A binder for this cysteine hydrolase from a Clostridiales bacterium faces a chemically mixed surface. Loops, strands and a helix set charged and polar groups beside hydrophobic side chains. The nanobody must cover the hydrophobic parts while offering partners to the polar groups it takes away from water. All structures and binding effects here, however plausible, are computed predictions rather than measurements.

Target: MPKTAMLVVDMQNALILEHPYDEKRLIKTISQMEKICRDKGIEVIFIRHEDNTLVPGENGFEIYSQVAPKNGEMIINKKYNSAFRKTGLHEYLKEQGVERLIITGMQTDFCVDATIKVAFELGYDVIVPRGGHTTFDNRYLSGEELYHYYSYEIWNHRYAQVMSVDHIEEIL

Starting nanobody: QVQLQESGGGLVQPGGSLRLSCAASGSTFSELAMGWYRQPPGKQREWVATINSNGFTIYADSVKGRFAISRDNAKNTVYLQMNDLKPEDTAVYYCNANPGSSSSWGQGTQVTVSS

Computed backbone of the complex, before any changes:
């Protein structure tokens, strides 16, 4: 079995409180995956984005309480879309022999997309839980359209395996 | 709740070294992920380094190779060894603990790198 880690990308209060597409399903899915991973001894790693509106020390920066890290879990801050860019995440994962990543969080078309594609190019097997990512409407597409487009037209069978939570639990 | 107190800041010349300490109380320190952040003058607080409960470390790119985070669980203390200091390292340095859904922060210690 490939050694696996779970990434929870940018599940920060300022973003969740703006009500992205299907945020209840997102929170439920991530909470379920966190529990499954923890019960199986799979590390859950949290990523937080820093920018002009996501500032350490402010409540909006903190991870949403219903998906929050447990004591001792690794939290990595980033300033770029990919969780790998200038963060030391790849070195951390390699040091532990991780070969497969379960990637969740937001935003589908920004940080999650960038992180999935970089993970693939670095040689990780990538799993994306159904309902495990979301985004907001933009001037071109709804959050719902973006969710389905990236999941099934861009990522699945190209960069990642998009899978139900139940199926992921069976293969872990 | 965990309470955090930083110490060890001061004035240092470029190329010098300084060691910051952060004493923790009010929780089981050995189970916590600990971090250092800094706030340069006129800028937002930014992440510097993290050490998880198992002792693995991760660094921001700007300090990698120059700074070392460590912990002493017997003393409930996390350290930041800062070497080859540069003027851009001038900031208030904050200790951070992340117990669950809410971060805990110290009051900060000033580091000034000036010729």
């Amino acid at each position: 079995m490939p050694k696996t880690a779970m990434l929870v990308v940018d599940m920060q209060n300022a973003l969740i409180l703006e009500h992205p597409y299907d945020e209840k399903r997102l929170i439920k899915t991530i909470s379920q995956m966190e529990k499954i991973c923890r019960d199986k001894g799979i590390e859950v790693i949290f990523i937080r984005h820093e920018d002009n509106t996501l500032v350490p020390g402010e409540n909006g920066f903190e991870i949403y309480s219903q998906v929050a890290p447990k004591n001792g879990e690794m939290i990595i801050n980033k300033k770029y879309n990919s969780a790998f860019r200038k963060t030391g995440l790849h070195e951390y994962l390699k040091e532990q022999g991780v070969e497969r990543l379960i990637i969740t969080g937001m935003q589908t078309d920004f940080c999650v997309d960038a992180t999935i594609k970089v993970a693939f190019e670095l040689g990780y097997d990538v799993i994306v839980p159904r309902g495990g990512h979301t985004t907001f409407d933009n001037r071109y597409l709804s959050g719902e359209e973006l969710y389905h487009y990236y999941s099934y037209e861009i990522w699945n069978h190209r960069y990642a395996q998009v899978m139900s939570v139940d199926h992921i639990e069976e293969i872990l | 709740q965990v309470q955090l107190q930083e110490s060890g800041g001061g004035l240092v010349q470029p190329g010098g070294s300084l060691r910051l300490s952060c004493a923790a109380s009010g929780s089981t320190f050995s189970e916590l992920a600990m971090g250092w952040y800094r706030q340069p003058p006129g800028k937002q607080r930014e992440w510097v380094a993290t050490i998880n409960s198992n002792g693995f470390t991760i660094y921001a790119d700007s300090v990698k190779g120059r700074f070392a985070i460590s912990r002493d669980n017997a003393k409930n203390t996390v350290y930041l060894q800062m070497n080859d200091l540069k003027p851009e390292d001038t900031a208030v340095y904050y200790c951070n603990a992340n117990p669950g859904s809410s971060s805990s922060w110290g009051q900060g210690t000033q580091v000034t790198v000036s010729s």

Numbering runs sequentially along each chain and follows no antibody scheme. Each step mutates the reference, meaning the best design so far, and is judged against it.

## Step 1: G55S and N98Q

Problem: Is G55S in CDR2, together with N98Q in CDR3, predicted to favour binding?

Solution: Yes, strongly, and both mutations enter the reference. Binder N98 packs against target I75. Glutamine, one methylene longer, keeps that contact and adds a hydrogen bond to target R48. Position 55 has no steady contact as either glycine or serine, and binder I58 loses its packing with target Y92. The new hydrogen bond is a plausible cause, but this step alone cannot separate the mutations.

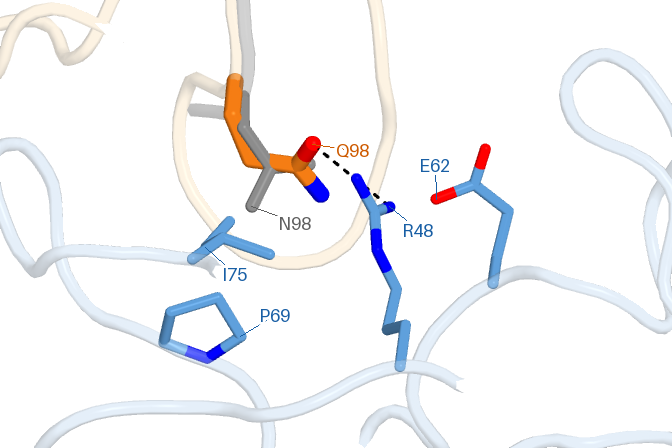
N98Q near target R48, E62, P69 and I75, with the old side chain gray, the new one orange and target residues blue. These views use one predicted model apiece and draw its polar contacts as dashes; a bond that most other predictions lack is treated as absent in the text.

## Step 2: L32S

Problem: Does L32S in CDR1 leave predicted binding better or worse than the reference?

Solution: Worse, so leucine stays. Binder L32 rests against target N71, whereas the small, polar serine only grazes N71 and G72. Even a polar target residue offers surface to pack against, and serine probably covers too little of it.

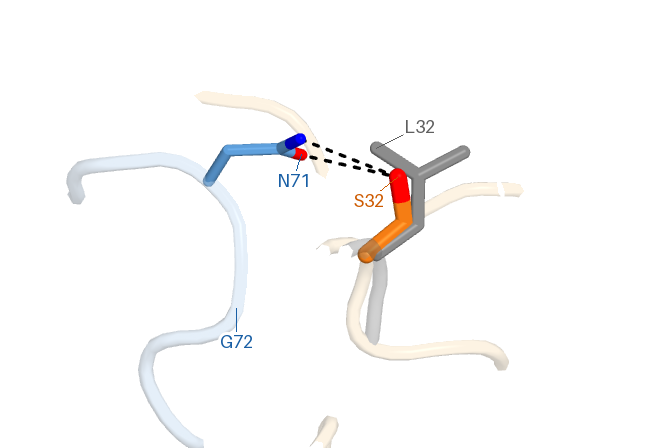
L32S beside target N71 and G72.

## Step 3: Q98N

Problem: Is modelled binding worse or better with Q98N in CDR3?

Solution: Much worse, and glutamine is retained. Asparagine still packs against target I75 but loses the hydrogen bond to R48. Because binder S55 remains in place, this reversal isolates position 98. Both side chains end in an amide, so the likely difference is reach.

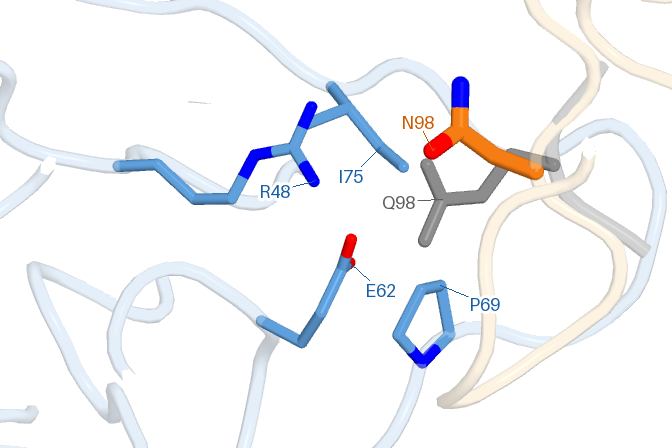
Q98N among target R48, E62, P69 and I75.

## Step 4: N52D and P99G

Problem: Would N52D in CDR2 and P99G in CDR3 be expected to help binding?

Solution: No, the pair is predicted to be very unfavourable and is dropped. In the reference, binder N52 packs against target M74 and hydrogen-bonds to Y92, while binder P99 brushes target N71. The variant has no reliable placement, so its contacts cannot be read. A charge beside methionine could be costly, as could a more flexible CDR3, but neither explanation is isolated.

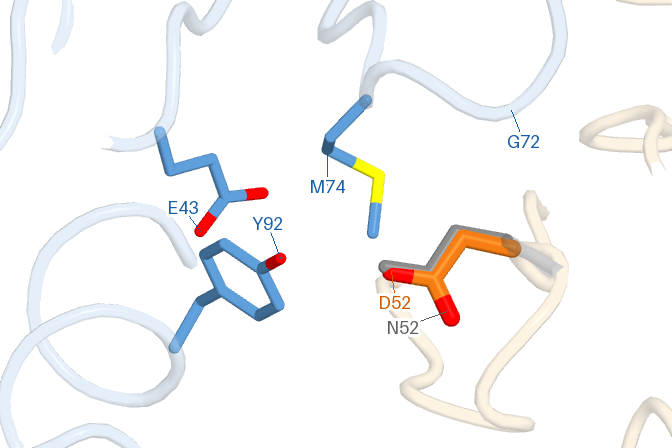
N52D, overlaid on the earlier design's pose, with target E43, G72, M74 and Y92.

## Step 5: P99E

Problem: Compared with the reference, does P99E in CDR3 make computed binding better or worse?

Solution: Better, and E99 is carried forward. Proline and glutamate both make only glancing contact with target N71, so the contacts do not explain the gain. Removing the proline ring may let the loop settle differently, though that is conjecture.

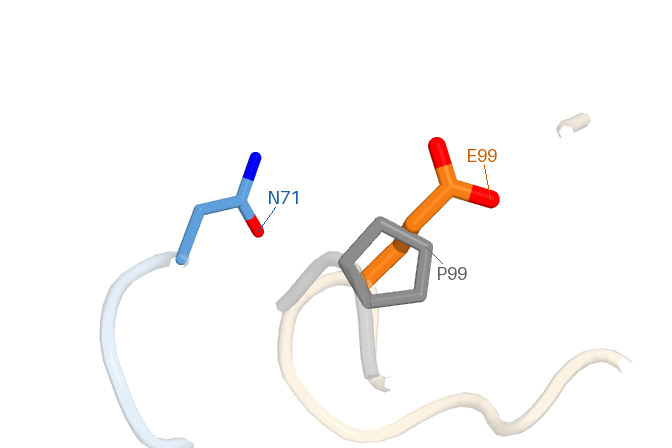
P99E near target N71.

## Step 6: I58L

Problem: Is predicted binding worse or better with I58L in CDR2?

Solution: Neither; it is about unchanged, and isoleucine stays. Binder I58 lies against target M74, I76, T87 and G88. Leucine keeps these contacts except T87. This partly hydrophobic patch seems to accept either branching pattern in a nonpolar side chain of this size.

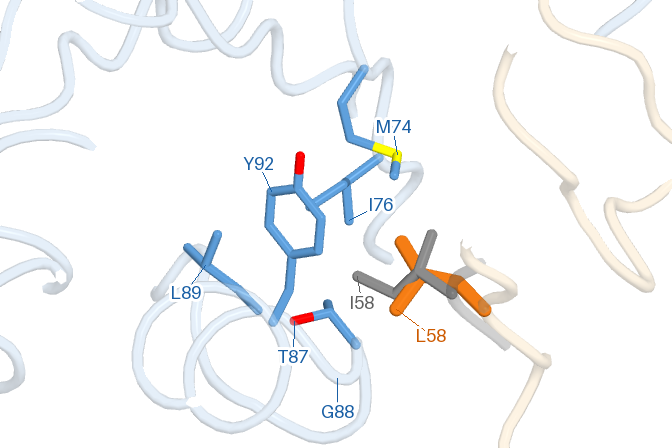
I58L with target M74, I76, T87, G88, L89 and Y92.

## Step 7: G100D

Problem: Is G100D in CDR3 a favourable change for predicted binding?

Solution: No, it is strongly unfavourable, and glycine remains. The backbone of binder residue 100 hydrogen-bonds to target N71 both before and after, so no lost contact accounts for the result. Glycine fits tight spaces and adopts backbone angles that strain other residues, and either property might matter here.

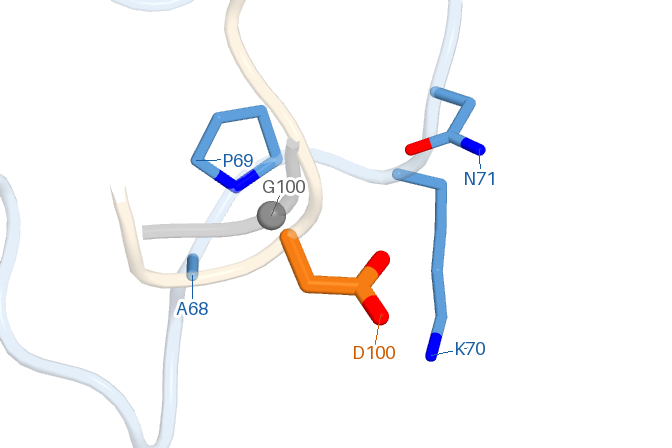
G100D beside target A68, P69, K70 and N71.

## Step 8: G100E

Problem: Does G100E leave the nanobody with better or worse modelled binding?

Solution: Far worse, so the reference stands. Like glycine and aspartate, glutamate keeps the backbone hydrogen bond to target N71. Extra reach does not rescue an acid here. The trouble could be the negative charge or simply the presence of a side chain.

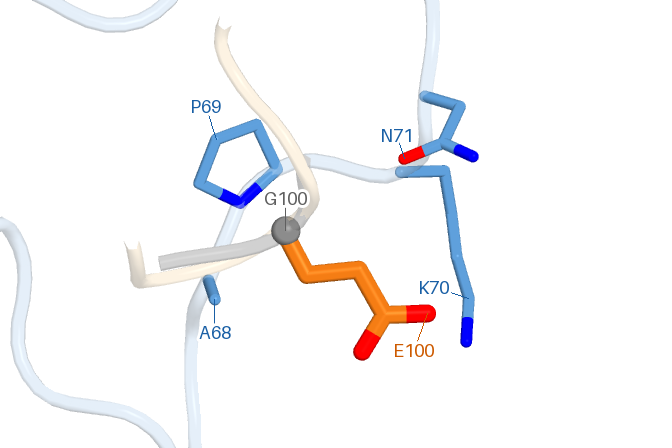
G100E beside target A68, P69, K70 and N71.

## Step 9: G100L and S103H

Problem: Is binding expected to be worse or better with G100L and S103H, both in CDR3?

Solution: Much worse, and neither is kept. The reference has hydrogen bonds from binder G100 to target N71 and from binder S103 to target E62, but the variant cannot be positioned with confidence. A poor result with uncharged leucine fits a need for glycine, although the bulkier histidine could also be responsible.

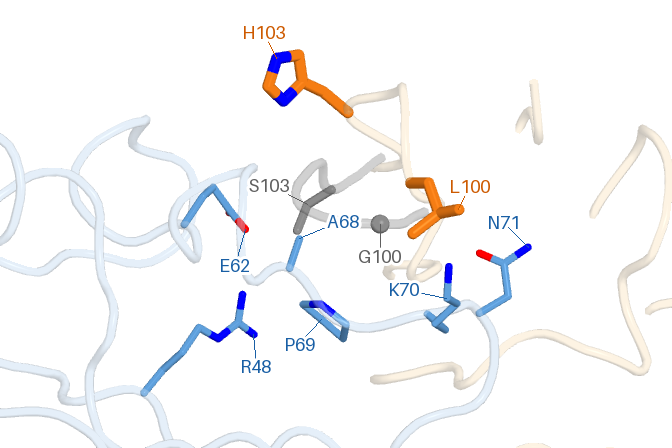
G100L and S103H with target R48, E62, A68, P69, K70 and N71.

## Step 10: S53T and I58E

Problem: Are S53T and I58E, both in CDR2, predicted to benefit binding?

Solution: No, they bring a large predicted loss and are set aside. Binder T53 packs against target G72, which serine only skims. Binder E58 keeps contact with target T87 and hydrogen-bonds to the G88 backbone, but gives up isoleucine's packing with M74 and I76. Binder L32 also loses its contact with target N71. The hydrogen bond may be poor compensation for lost hydrophobic contact, though the blame cannot be assigned to one mutation.

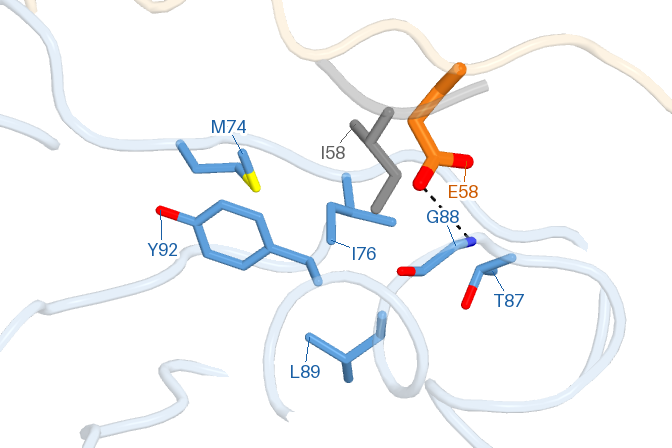
I58E with target M74, I76, T87, G88, L89 and Y92.

## Step 11: F56R

Problem: Does F56R in CDR2 give better or worse predicted binding than the reference?

Solution: Better, and R56 joins the reference. Binder F56 packs against Y92 and Q96 on a target helix. Arginine keeps both contacts and adds a hydrogen bond to Q96, probably because its long stem can pack while its tip donates hydrogen bonds. Elsewhere, binder W47 gains packing with target I76, and binder I58 with target Y92. Binder D61 also forms a backbone-to-backbone hydrogen bond with target K86, so the benefit may be spread across the interface.

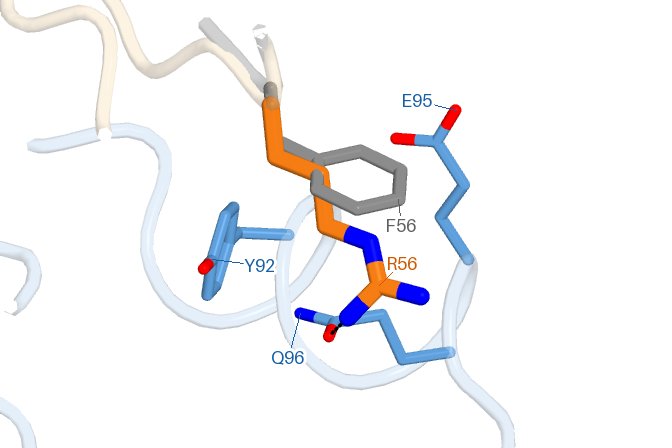
F56R against target Y92, E95 and Q96.

## Step 12: T57V

Problem: Is computed binding worse or better with T57V in CDR2?

Solution: Neither; it looks about equal, so threonine stays. Both side chains sit at the very edge of contact with target M74 and Y92. Exchanging a hydroxyl for a methyl group preserves the shape and apparently matters little at such a peripheral position.

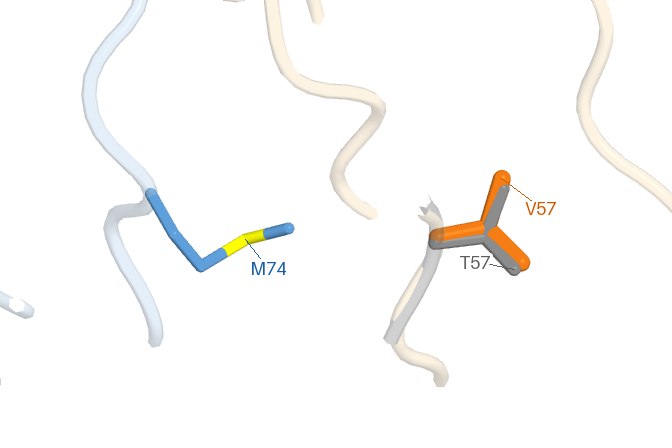
T57V near target M74.

## Step 13: L32N and R56Y

Problem: Do L32N in CDR1 and R56Y in CDR2 count as favourable for modelled binding?

Solution: No, together they are very unfavourable, and both are discarded. Binder N32 trades leucine's packing against target N71 for faint contact with N71 and G72. Binder Y56 lies against target Y92, E95 and Q96 but lacks arginine's hydrogen bond to Q96. Binder W47 loses its packing with target I76, and binder D61 its backbone bond to target K86, while binder N52 regains a hydrogen bond to target Y92. Earlier steps suggest that either mutation could contribute.

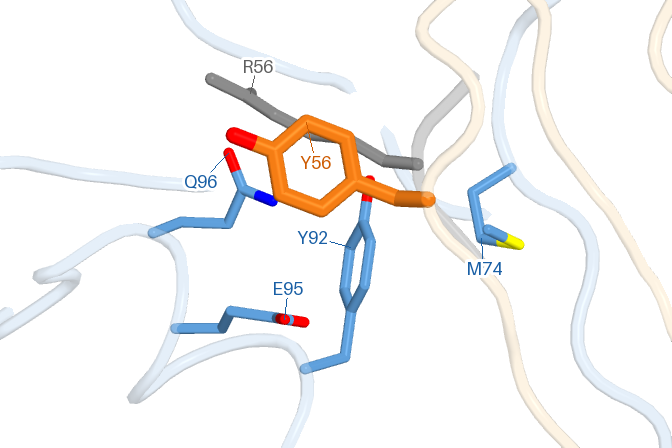
R56Y with target M74, Y92, E95 and Q96.

## Step 14: L32F and S101T

Problem: Do L32F in CDR1 and S101T in CDR3 leave predicted binding better or worse?

Solution: Worse, and the reference is unchanged. Binder F32 loses leucine's contact with target N71 and merely brushes G72. Binder T101 packs against target S65 as serine does, and binder N52 gains a hydrogen bond to target Y92. Serine, asparagine and phenylalanine at position 32 all lose the N71 packing, suggesting that leucine's shape matters beyond its hydrophobicity. A cost from T101 cannot be excluded.

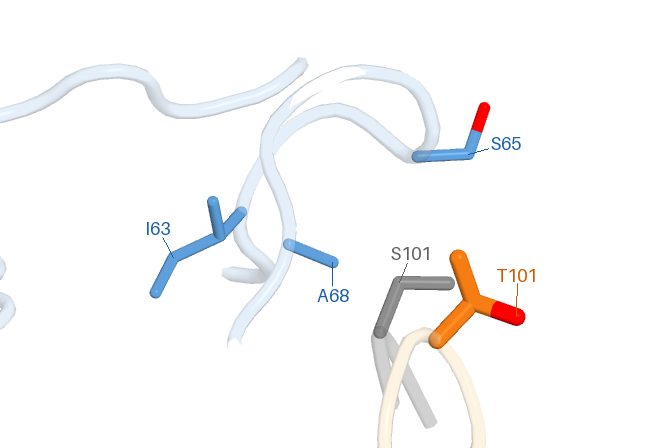
S101T near target I63, S65 and A68.

## Step 15: T28I and S101A

Problem: Is expected binding worse or better with T28I in CDR1 and S101A in CDR3?

Solution: Neither; it is about the same, and the pair is not adopted. Binder position 28 has no lasting target contact with either side chain. Binder A101 preserves serine's packing against target S65, suggesting that the hydroxyl is dispensable.

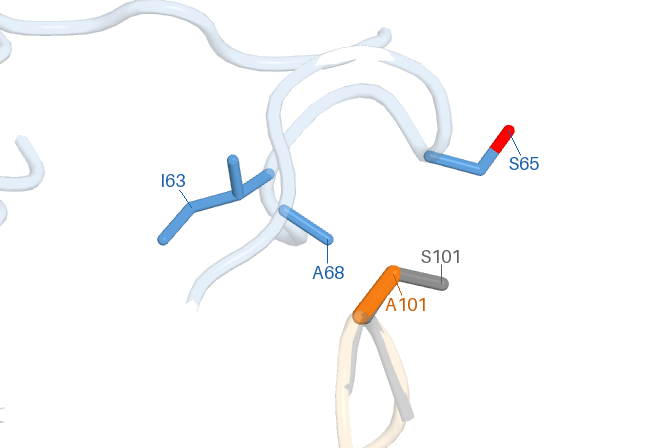
S101A near target I63, S65 and A68.

## What the predictions favour

The best design is the reference from step 11, carrying G55S, F56R, N98Q and P99E. Its interface is modelled with confidence, and it is predicted to bind far better than the starting nanobody.

Final nanobody: QVQLQESGGGLVQPGGSLRLSCAASGSTFSELAMGWYRQPPGKQREWVATINSNSRTIYADSVKGRFAISRDNAKNTVYLQMNDLKPEDTAVYYCNAQEGSSSSWGQGTQVTVSS

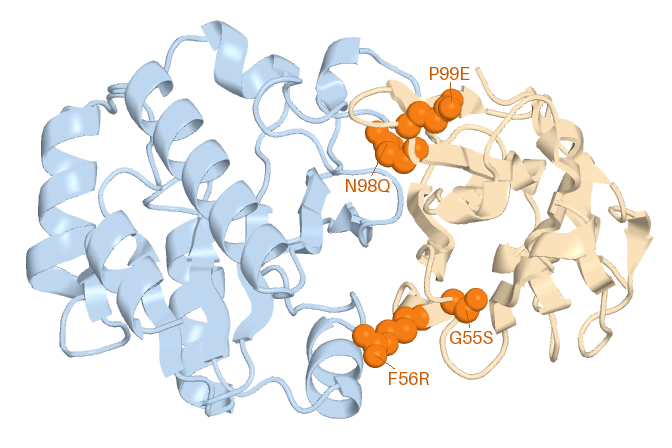
The final complex, with the target pale blue, the binder pale orange and side chains that differ from the start as orange spheres.

The nanobody framework supplies a broad base that these steps leave untested. Binder Y37 hydrogen-bonds to target R48 and N77, binder E46 and K64 form salt bridges with target K79 and E91 respectively, and binder R45 and W105 pack against target P56.

In the loops, the predictions favour side chains that both pack and reach a polar partner: glutamine at binder position 98 for target I75 and R48, and arginine at 56 for target Y92 and Q96. They also favour isoleucine or leucine at 58 over target M74 and I76, leucine at 32 against target N71, and glycine at 100. Glutamate is preferred to proline at 99, for reasons the contacts leave open. Positions 28, 57 and 101 appear more forgiving.

The clearest changes to avoid are shortening Q98, replacing L32 with serine and putting an acid at 100. Acids at 52 and 58 are also suspect, though each appears only alongside another mutation.